The target is a DUF3343 domain-containing protein from Bacteroidota.

Target sequence: MEERRVFLFRNIHNVIQGEKAILEKGYWYQIIPVPSNISSECGMCIHIKENDYKFVKHLLETKGIAHSIEII

Starting antibody Fv, numbered sequentially along each chain: VH: QVQLQQSGAELVRPGASVTLSCKASGYNFATLQIHWVKQTPVHGLEWIGTIGMLFGLTAYNQKFKGKAILTAGKSSSTAYMELRSLTSEDSAVYYCTGPDYDIDYWGQGTLVTVSA VL: DVVMTQTPLSLPVSLGDQASISCRSSQSLLQSNGDNDLHWYLQKPGQSPNLLIYKGSIRASGVPDRFSGSGSGTDFTLKISRVEAEDLGVYFCSQNYRLPLTFGGGTKLEIK

This is the structural model for those sequences.
């Protein structure tokens, strides 16, 4: 079963900050809707390649961008 | 079903600029990111850059930085690409394409011909 | 950048033949979850590219069983078991493992 690694954010502002940071480092990403079965304060999340997500996690931590990580 | 409808063919003079458009339709579209691709017989398919439709953030292939400017009209679901300072090297078919996530959507292409 | 190399550049066939197209990447496209970020497209004359195979081996919706993809890492193959007239055109591989997105140079499938 192929699942997607996503970053969840508390609000739209954090999504924008996350997208900007990810894009500035040249990572592949997609903005996708959070599935209705996942509790989230923001309806959008960022899909990241499996090999990249640990680097993206570190990047977001370094920039102080609040997030959580799920597989959907 | 998702469709990407591109603007019509352009015949332009060297030194001018042109703006191409790509309108997305299909309300089940899972991602709001558009890529632009150039096709020529000599170089084949080349990725120009990408734009996130929600926030207008862009990334460019370094080869096309300064040549292409990507923008988005969120309310109209339309992505735009401006090609600046046109030369004969810019004559090509230009495609917009949607996310390469699970479904691949390509516009029909826009032919740009740069002629003195 | 990831360099994608396709062979052959031209593949003349008779209808009903098997066809095989190779794509090699300058670095592995294999993700740790087993996905290969290699995709195949067909561009028929006068049309935009259309997705055939994604993640190396998965047929896109509506693509006939005679198309199959195989390989992993850096070496990938597209096979057509019995070429039909509608299969003629230019085949491209592409990668979305990392930016910039890159494409193979294409293989023109044409009648002998």
């Amino acid at each position: 079963m192929e699942e997607r690694r996503v970053f969840l954010f508390r609000n739209i502002h954090n999504v924008i900050q996350g997208e900007k940071a990810i894009l500035e480092k040249g990572y592949w990403y997609q903005i996708i809707p959070v599935p209705s079965n996942i509790s989230s304060e923001c309806g959008m999340c960022i899909h990241i390649k499996e090999n990249d997500y640990k680097f993206v996690k570190h990047l977001l931590e370094t920039k102080g961008i609040a997030h959580s990580i799920e597989i959907i | 079903q998702v469709q990407l409808q591109q603007s019509g063919a352009e015949l332009v003079r060297p030194g001018a600029s042109v703006t191409l458009s790509c309108k997305a339709s299909g309300y089940n579209f899972a991602t709001l990111q558009i890529h632009w691709v150039k096709q020529t017989p000599v170089h084949g398919l080349e990725w120009i850059g990408t734009i996130g439709m929600l926030f207008g953030l862009t990334a460019y292939n370094q080869k096309f930085k300064g040549k292409a400017i990507l923008t988005a009209g969120k309310s109209s679901s339309t992505a735009y690409m401006e090609l600046r300072s046109l030369t004969s090297e810019d004559s090509a078919v230009y495609y917009c394409t949607g996310p390469d996530y699970d479904i691949d959507y390509w516009g029909q292409g826009t032919l740009v011909t740069v002629s003195a | 950048d990831v360099v994608m190399t396709q062979t052959p550049l031209s593949l003349p066939v008779s209808l009903g033949d098997q066809a095989s197209i190779s794509c090699r990447s300058s670095q592995s496209l294999l993700q740790s979850n087993g996905d290969n970020d290699l995709h195949w497209y067909l561009q028929k004359p006068g049309q935009s590219p259309n997705l055939l195979i994604y993640k190396g081996s998965i047929r896109a919706s509506g693509v006939p069983d005679r198309f199959s993809g195989s390989g992993s890492g850096t070496d990938f193959t597209l096979k057509i078991s019995r070429v039909e007239a509608e299969d003629l055109g230019v085949y491209f591989c592409s990668q979305n493992y990392r930016l910039p997105l890159t494409f193979g140079g294409g293989t023109k499938l044409e009648i002998k």

All structures and binding effects here are model predictions, so experiments might show something different.

## Step 1: Heavy-chain 57 and 100

We change heavy-chain leucine 57 to alanine and aspartate 100 to glutamate. Leu57 rests against target Glu19 and Lys20, while Asp100 hydrogen-bonds to target Trp28. Is the predicted binder stronger, weaker or unchanged?

Stronger, and this becomes the template. Ala57 keeps Glu19, Glu100 grazes target Gln30, and heavy-chain Phe55 reaches target Ile31. Less bulk at 57 may let this CDR-H2 loop settle closer.

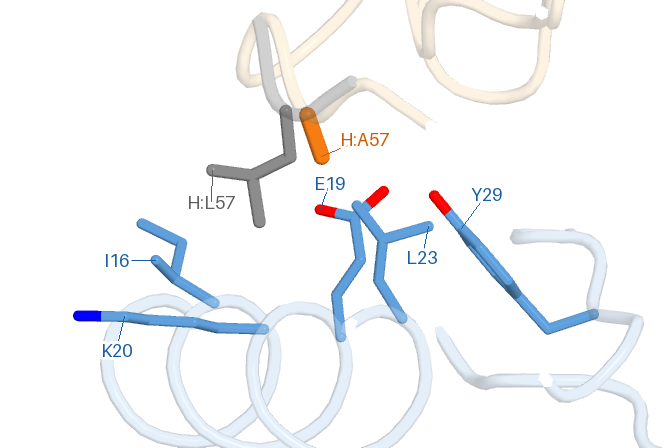
Heavy-chain leucine 57 to alanine near target Glu19 and Lys20, with the old side chain gray, the new orange and target residues blue. Here and below, any dashes link polar atoms that lie close in one sampled model; the text counts only contacts that most of the models share.

## Step 2: Heavy-chain 102, light-chain 101

Heavy-chain Asp102 has no steady target contact, and light-chain Leu101 brushes target Trp28. If we change aspartate 102 to arginine and leucine 101 to phenylalanine, do we lose predicted affinity?

Yes, so the template stays. Arg102 finds no partner, Phe101 still only brushes Trp28, and light-chain Leu99 trades Trp28 for target Gly26. The bulkier ring may displace its neighbor.

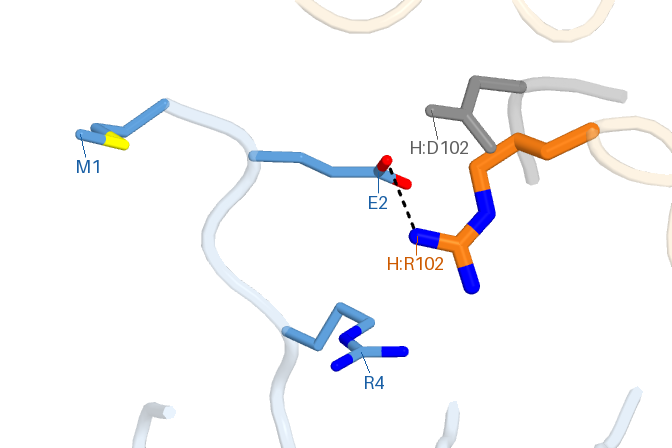
Heavy-chain aspartate 102 to arginine, with target Glu2 and Arg4.

## Step 3: Heavy-chain 55 and 101

Heavy-chain Phe55 lies against target Ile12, Ile16 and Ile31, and heavy-chain Tyr101 against target Arg4. What does changing phenylalanine 55 to leucine and tyrosine 101 to lysine do to modelled binding?

It weakens it. Leu55 misses Ile16, and Lys101 puts positive charge beside Arg4. Reduced hydrophobic coverage and repulsion could both contribute.

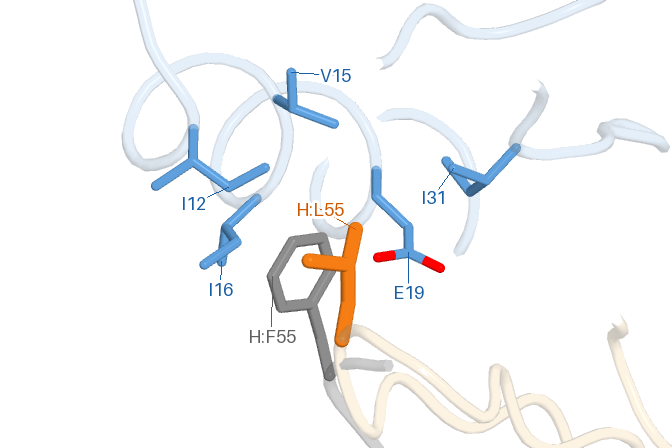
Heavy-chain phenylalanine 55 to leucine, with target Ile12, Ile16 and Ile31.

## Step 4: Heavy-chain 31 and 33

In heavy-chain CDR-H1, Thr31 has no steady contact, while Gln33 hydrogen-bonds to the target Tyr29 backbone and touches target Gln30. What should we expect from threonine 31 to isoleucine with glutamine 33 to asparagine?

Binding is likely impaired. Ile31 gains nothing, and Asn33 touches Tyr29 without the hydrogen bond, perhaps because it is one carbon too short.

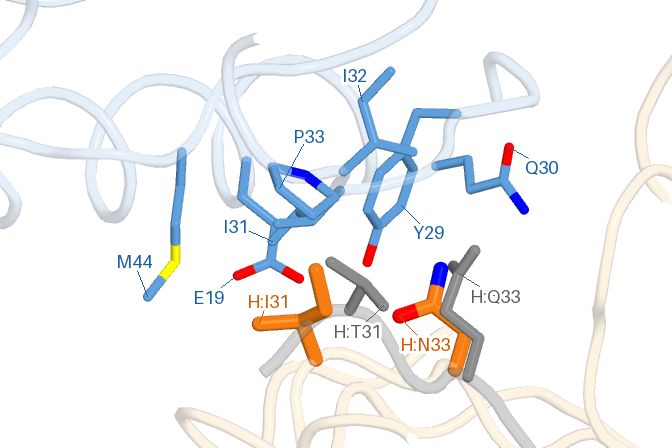
Heavy-chain glutamine 33 to asparagine and threonine 31 to isoleucine, with target Tyr29 and Gln30.

## Step 5: Position 101 in both chains

Next come heavy-chain tyrosine 101 to glutamate and light-chain leucine 101 to isoleucine, replacing a contact with target Arg4 and a faint one with target Trp28. Is predicted binding stronger, weaker or unchanged?

Weaker. Glu101 ends up near the like-charged target Glu2, and Ile101 loses Trp28, although light-chain Arg98 gains a salt bridge with target Asp52. With both charges nearby, the target may suit neutral tyrosine better than lysine or glutamate.

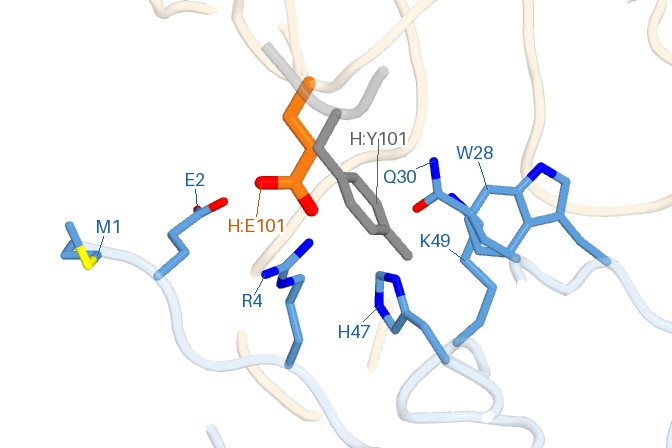
Heavy-chain tyrosine 101 to glutamate, with target Glu2 and Arg4.

## Step 6: Heavy-chain 31 and 33 again

Recall that heavy-chain Thr31 lacks a partner and heavy-chain Gln33 bonds to the target Tyr29 backbone. With threonine 31 to leucine and glutamine 33 to aspartate, does predicted affinity fall?

Yes, sharply. Leu31 makes no steady contact. Asp33 bonds to the target Ile31 backbone instead but sits near target Glu19, and heavy-chain Phe55 loses Ile31. Repulsion probably compounds the cost of shortening position 33.

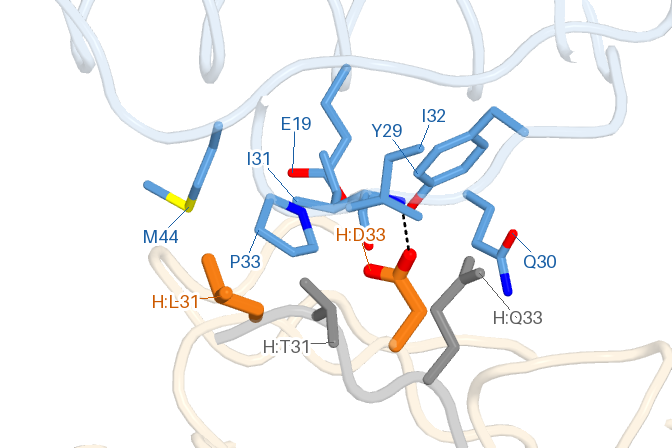
Heavy-chain glutamine 33 to aspartate and threonine 31 to leucine, with target Glu19, Tyr29 and Ile31.

## Step 7: Light-chain 60 and 97

Light-chain Ala60 has no steady contact, and light-chain Tyr97, in CDR-L3, hydrogen-bonds to target Asn51. What do alanine 60 to leucine and tyrosine 97 to arginine do to modelled binding?

They strengthen it, giving a new template. Neither new residue holds the target steadily, but the pose shifts: heavy-chain Thr50 meets target Leu23 and heavy-chain Leu54 meets target Ile31, while light-chain contacts around target Lys49 to Asn51 loosen. Better hydrophobic packing may explain the gain.

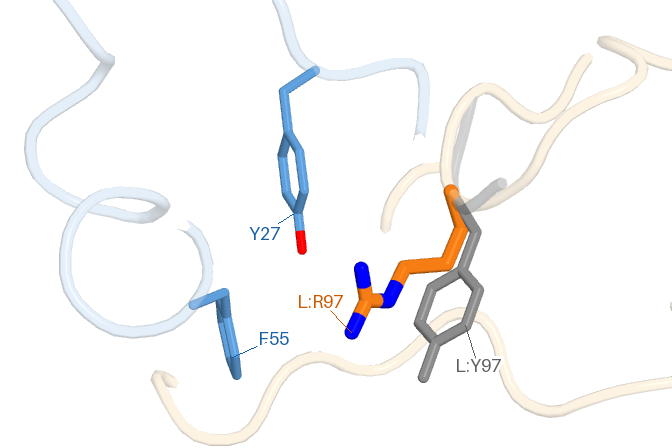
Light-chain tyrosine 97 to arginine, the old binder overlaid on the new pose, with target Tyr27 and Phe55.

## Step 8: Light-chain 97 and 99

Light-chain Arg97 has no steady partner, and light-chain Leu99 sits against target Lys25 and Gly26. What should we expect from arginine 97 to glutamine with leucine 99 to glutamate?

Binding is likely much impaired. Gln97 skims target Lys49 and Asn51, and Glu99 keeps only Gly26. The pose moves, taking heavy-chain Leu54 and Phe55 off target Ile31, which may be the main cost.

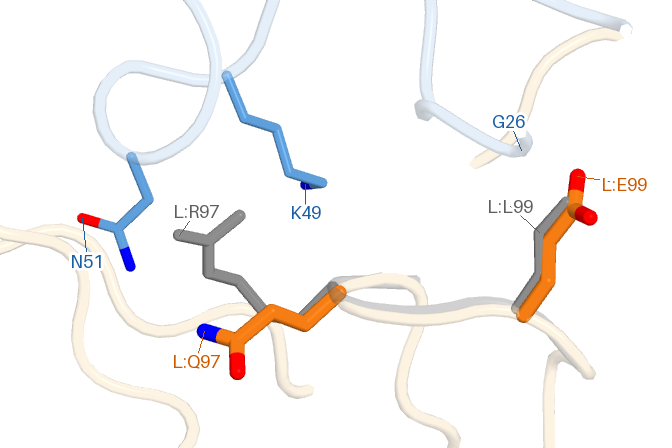
Light-chain leucine 99 to glutamate and arginine 97 to glutamine, overlaid on the new pose, with target Gly26, Lys49 and Asn51.

## Step 9: Light-chain 32 and 99

Now take light-chain serine 32 to threonine, where there is no steady contact, and leucine 99 to isoleucine, which rests on target Lys25 and Gly26. Is the prediction stronger, weaker or unchanged?

Far weaker. Thr32 gains hydrogen bonds to target Asn51, but Ile99, like glutamate before it, loses Lys25. Leucine's shape may matter, though the contacts hardly explain so large a drop.

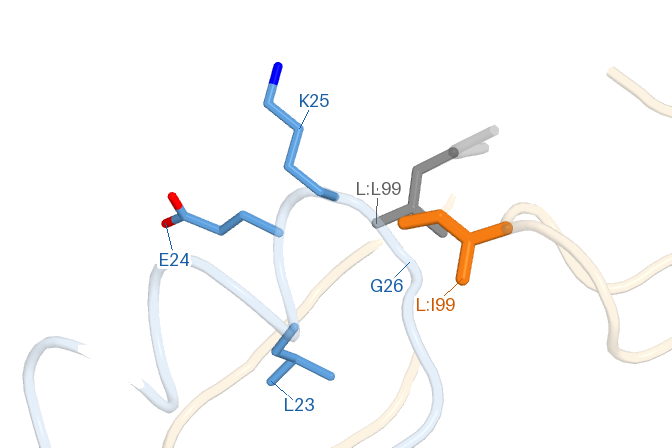
Light-chain leucine 99 to isoleucine, with target Lys25 and Gly26.

## Step 10: Heavy-chain 30 and 57

Heavy-chain Ala30 has no steady contact, and heavy-chain Ala57 touches target Glu19. If we change alanine 30 to serine and alanine 57 to leucine, do we lose predicted affinity?

Yes, a great deal. Ser30 finds no partner. Leu57 adds target Lys20, but the pose shifts, and the contacts of heavy-chain Thr50 with target Leu23 and heavy-chain Leu54 with target Ile31 disappear. Leucine may prop the loop away.

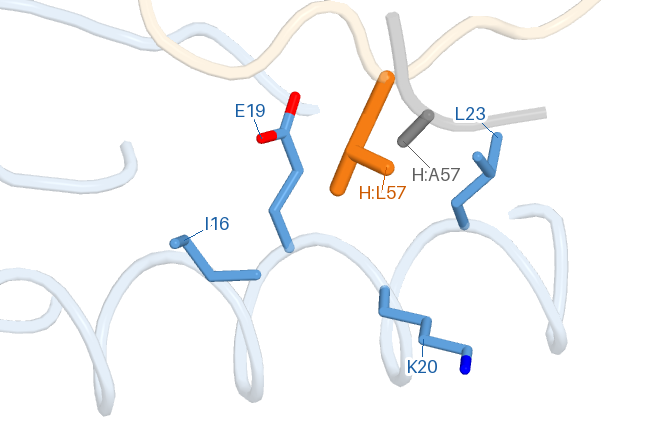
Heavy-chain alanine 57 to leucine, with target Glu19, Lys20 and Leu23.

## Step 11: Heavy-chain 102, light-chain 31

Heavy-chain Asp102 remains unpartnered, and light-chain Gln31 grazes target Asn51 and Asp52. What do aspartate 102 to arginine and glutamine 31 to tryptophan do to modelled binding?

Nothing notable, and we keep the template. Arg102 forms a salt bridge with target Glu2, and Trp31 lies against target Lys49 and Asn51. Such polar surroundings may charge as much for displacing water as the contacts repay.

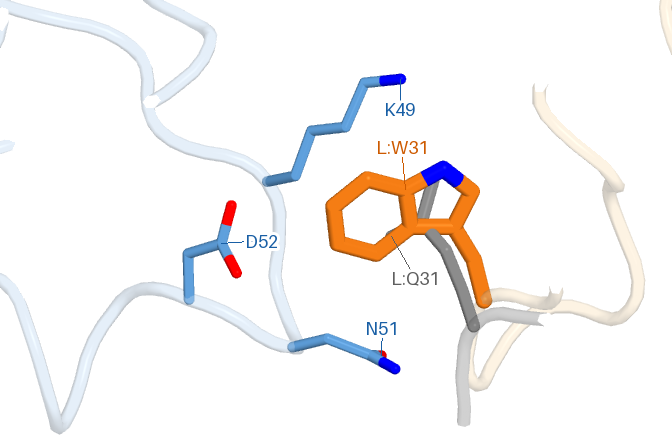
Light-chain glutamine 31 to tryptophan, overlaid on the new pose, with target Lys49, Asn51 and Asp52.

## Step 12: Heavy-chain 57 and 100 again

Heavy-chain Ala57 touches target Glu19, and heavy-chain Glu100 brushes target Trp28. What should we expect from alanine 57 to leucine with glutamate 100 to aspartate?

Binding is likely far poorer. Leu57 keeps Glu19, Asp100 has no steady contact, and the shifted heavy chain loses packing on target Leu23 and Ile31. The resemblance to step 10 points toward bulk at 57, though that substitution is never tested alone.

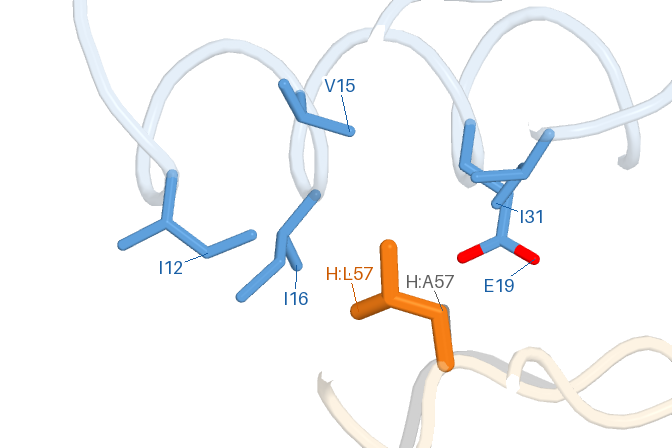
Heavy-chain alanine 57 to leucine, overlaid on the new pose, with target Ile16, Glu19 and Ile31.

## Step 13: Light-chain 35 and 97

Neither light-chain Asp35 nor Arg97 holds the target steadily. With aspartate 35 to threonine and arginine 97 to isoleucine, is the predicted binder stronger, weaker or unchanged?

Weaker. Thr35 meets target Glu2, and Ile97 skims target Trp28, Lys49, Asn51 and Asp52. The pose shifts, again costing heavy-chain packing on target Leu23 and Ile31. Arginine may help maintain the orientation indirectly.

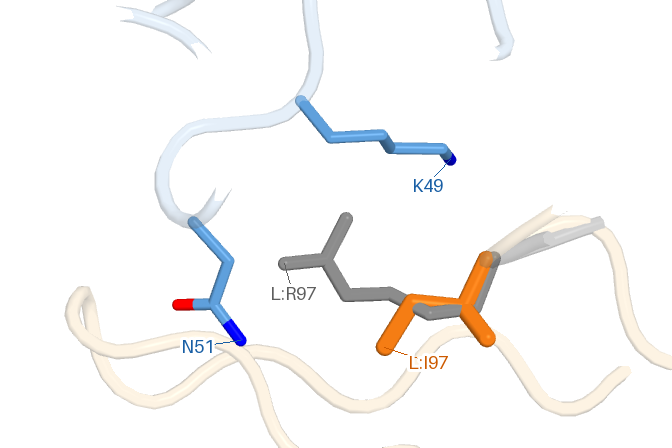
Light-chain arginine 97 to isoleucine, overlaid on the new pose, with target Lys49 and Asn51.

## Step 14: Heavy-chain 28, light-chain 38

Heavy-chain Asn28 and light-chain Leu38 also lack steady contacts. If we change asparagine 28 to aspartate and leucine 38 to valine, do we lose predicted affinity?

No, we gain it, and this becomes the template. Neither new residue engages the target, though the light-chain Leu30 backbone now bonds to target Asn51. A subtle loop adjustment is possible, but the contacts leave the cause unclear.

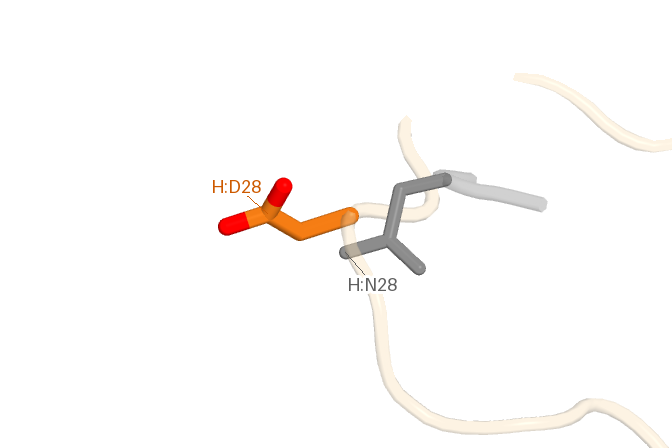
Heavy-chain asparagine 28 to aspartate, overlaid on the new pose, with no target residue close enough to draw.

## Step 15: Heavy-chain 58, light-chain 96

Heavy-chain Thr58 grazes target Leu23, and light-chain Asn96 grazes target Trp28. What do threonine 58 to alanine and asparagine 96 to aspartate do to modelled binding?

They weaken it greatly. Ala58 still grazes Leu23, and Asp96 forms a salt bridge with target Lys49. However, the pose moves, breaking hydrogen bonds from light-chain Leu30 to target Asn51 and light-chain Arg98 to the target Lys25 and Gly26 backbones. The bridge may pull the loop out of place.

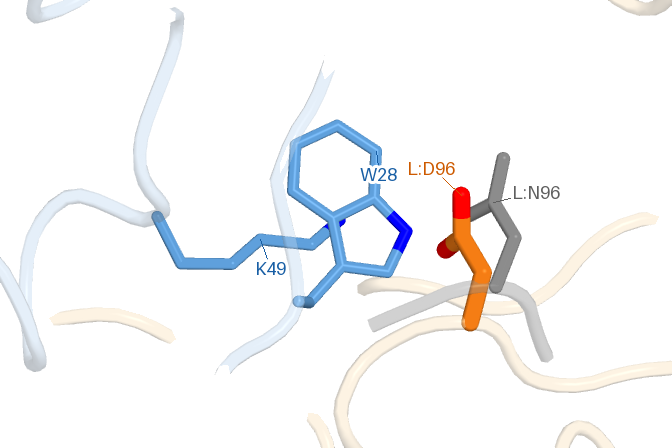
Light-chain asparagine 96 to aspartate, overlaid on the new pose, with target Trp28 and Lys49.

## Step 16: Heavy-chain 29 and 55

Heavy-chain Phe29 has no steady contact, while heavy-chain Phe55 covers target Ile12, Ile16 and Ile31. What should we expect from phenylalanine 29 to methionine with phenylalanine 55 to asparagine?

Binding is likely severely impaired. Met29 gains nothing, Asn55 retains only Ile16, and the pose shifts, breaking heavy-chain Gln33's bond to target Tyr29. A small polar amide probably covers this hydrophobic patch poorly.

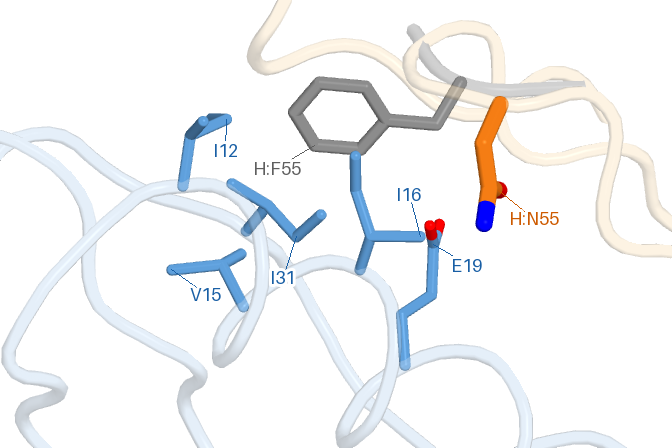
Heavy-chain phenylalanine 55 to asparagine, with target Ile12, Ile16 and Ile31.

## What this target wants

The best design comes from step 14 and is predicted to bind far better than the start. It carries heavy-chain Asp28, Ala57 and Glu100 and light-chain Val38, Leu60 and Arg97.

Final sequence: VH: QVQLQQSGAELVRPGASVTLSCKASGYDFATLQIHWVKQTPVHGLEWIGTIGMLFGATAYNQKFKGKAILTAGKSSSTAYMELRSLTSEDSAVYYCTGPEYDIDYWGQGTLVTVSA VL: DVVMTQTPLSLPVSLGDQASISCRSSQSLLQSNGDNDVHWYLQKPGQSPNLLIYKGSIRLSGVPDRFSGSGSGTDFTLKISRVEAEDLGVYFCSQNRRLPLTFGGGTKLEIK

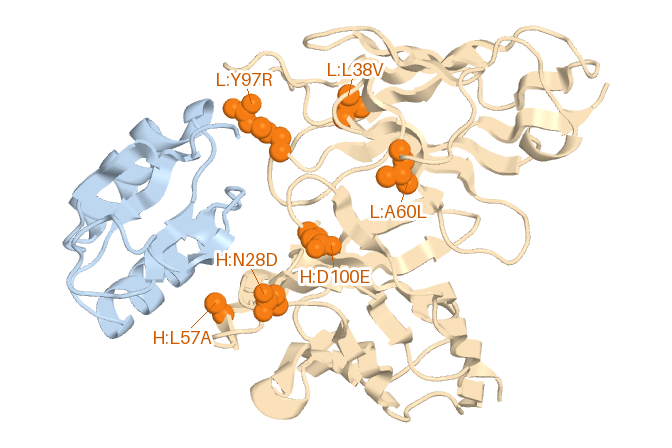
The final complex, target pale blue and binder pale orange, with side chains that differ from the start as orange spheres.

Substitutions always come in pairs, so individual roles remain inferences. On the heavy chain, the predictions favor aromatic Phe55 over the target's isoleucine patch, small Ala57 beside target Glu19, and Gln33 long enough to reach the target Tyr29 backbone. Thr50 and Ala59 cover target Leu23, Leu54 covers target Met44, and neutral Tyr101 is preferred.

On the light chain, they favor Leu99 against target Gly26, Arg98 bonding to the backbone there, and Arg97, which in the final model pairs with target Asp52. Leu30 and Ser32 hydrogen-bond to target Asn51.

The predictions argue against bulk at heavy-chain 57, shorter side chains at heavy-chain 33 and 55, charge at heavy-chain 101, and new polar contacts gained at the expense of the pose.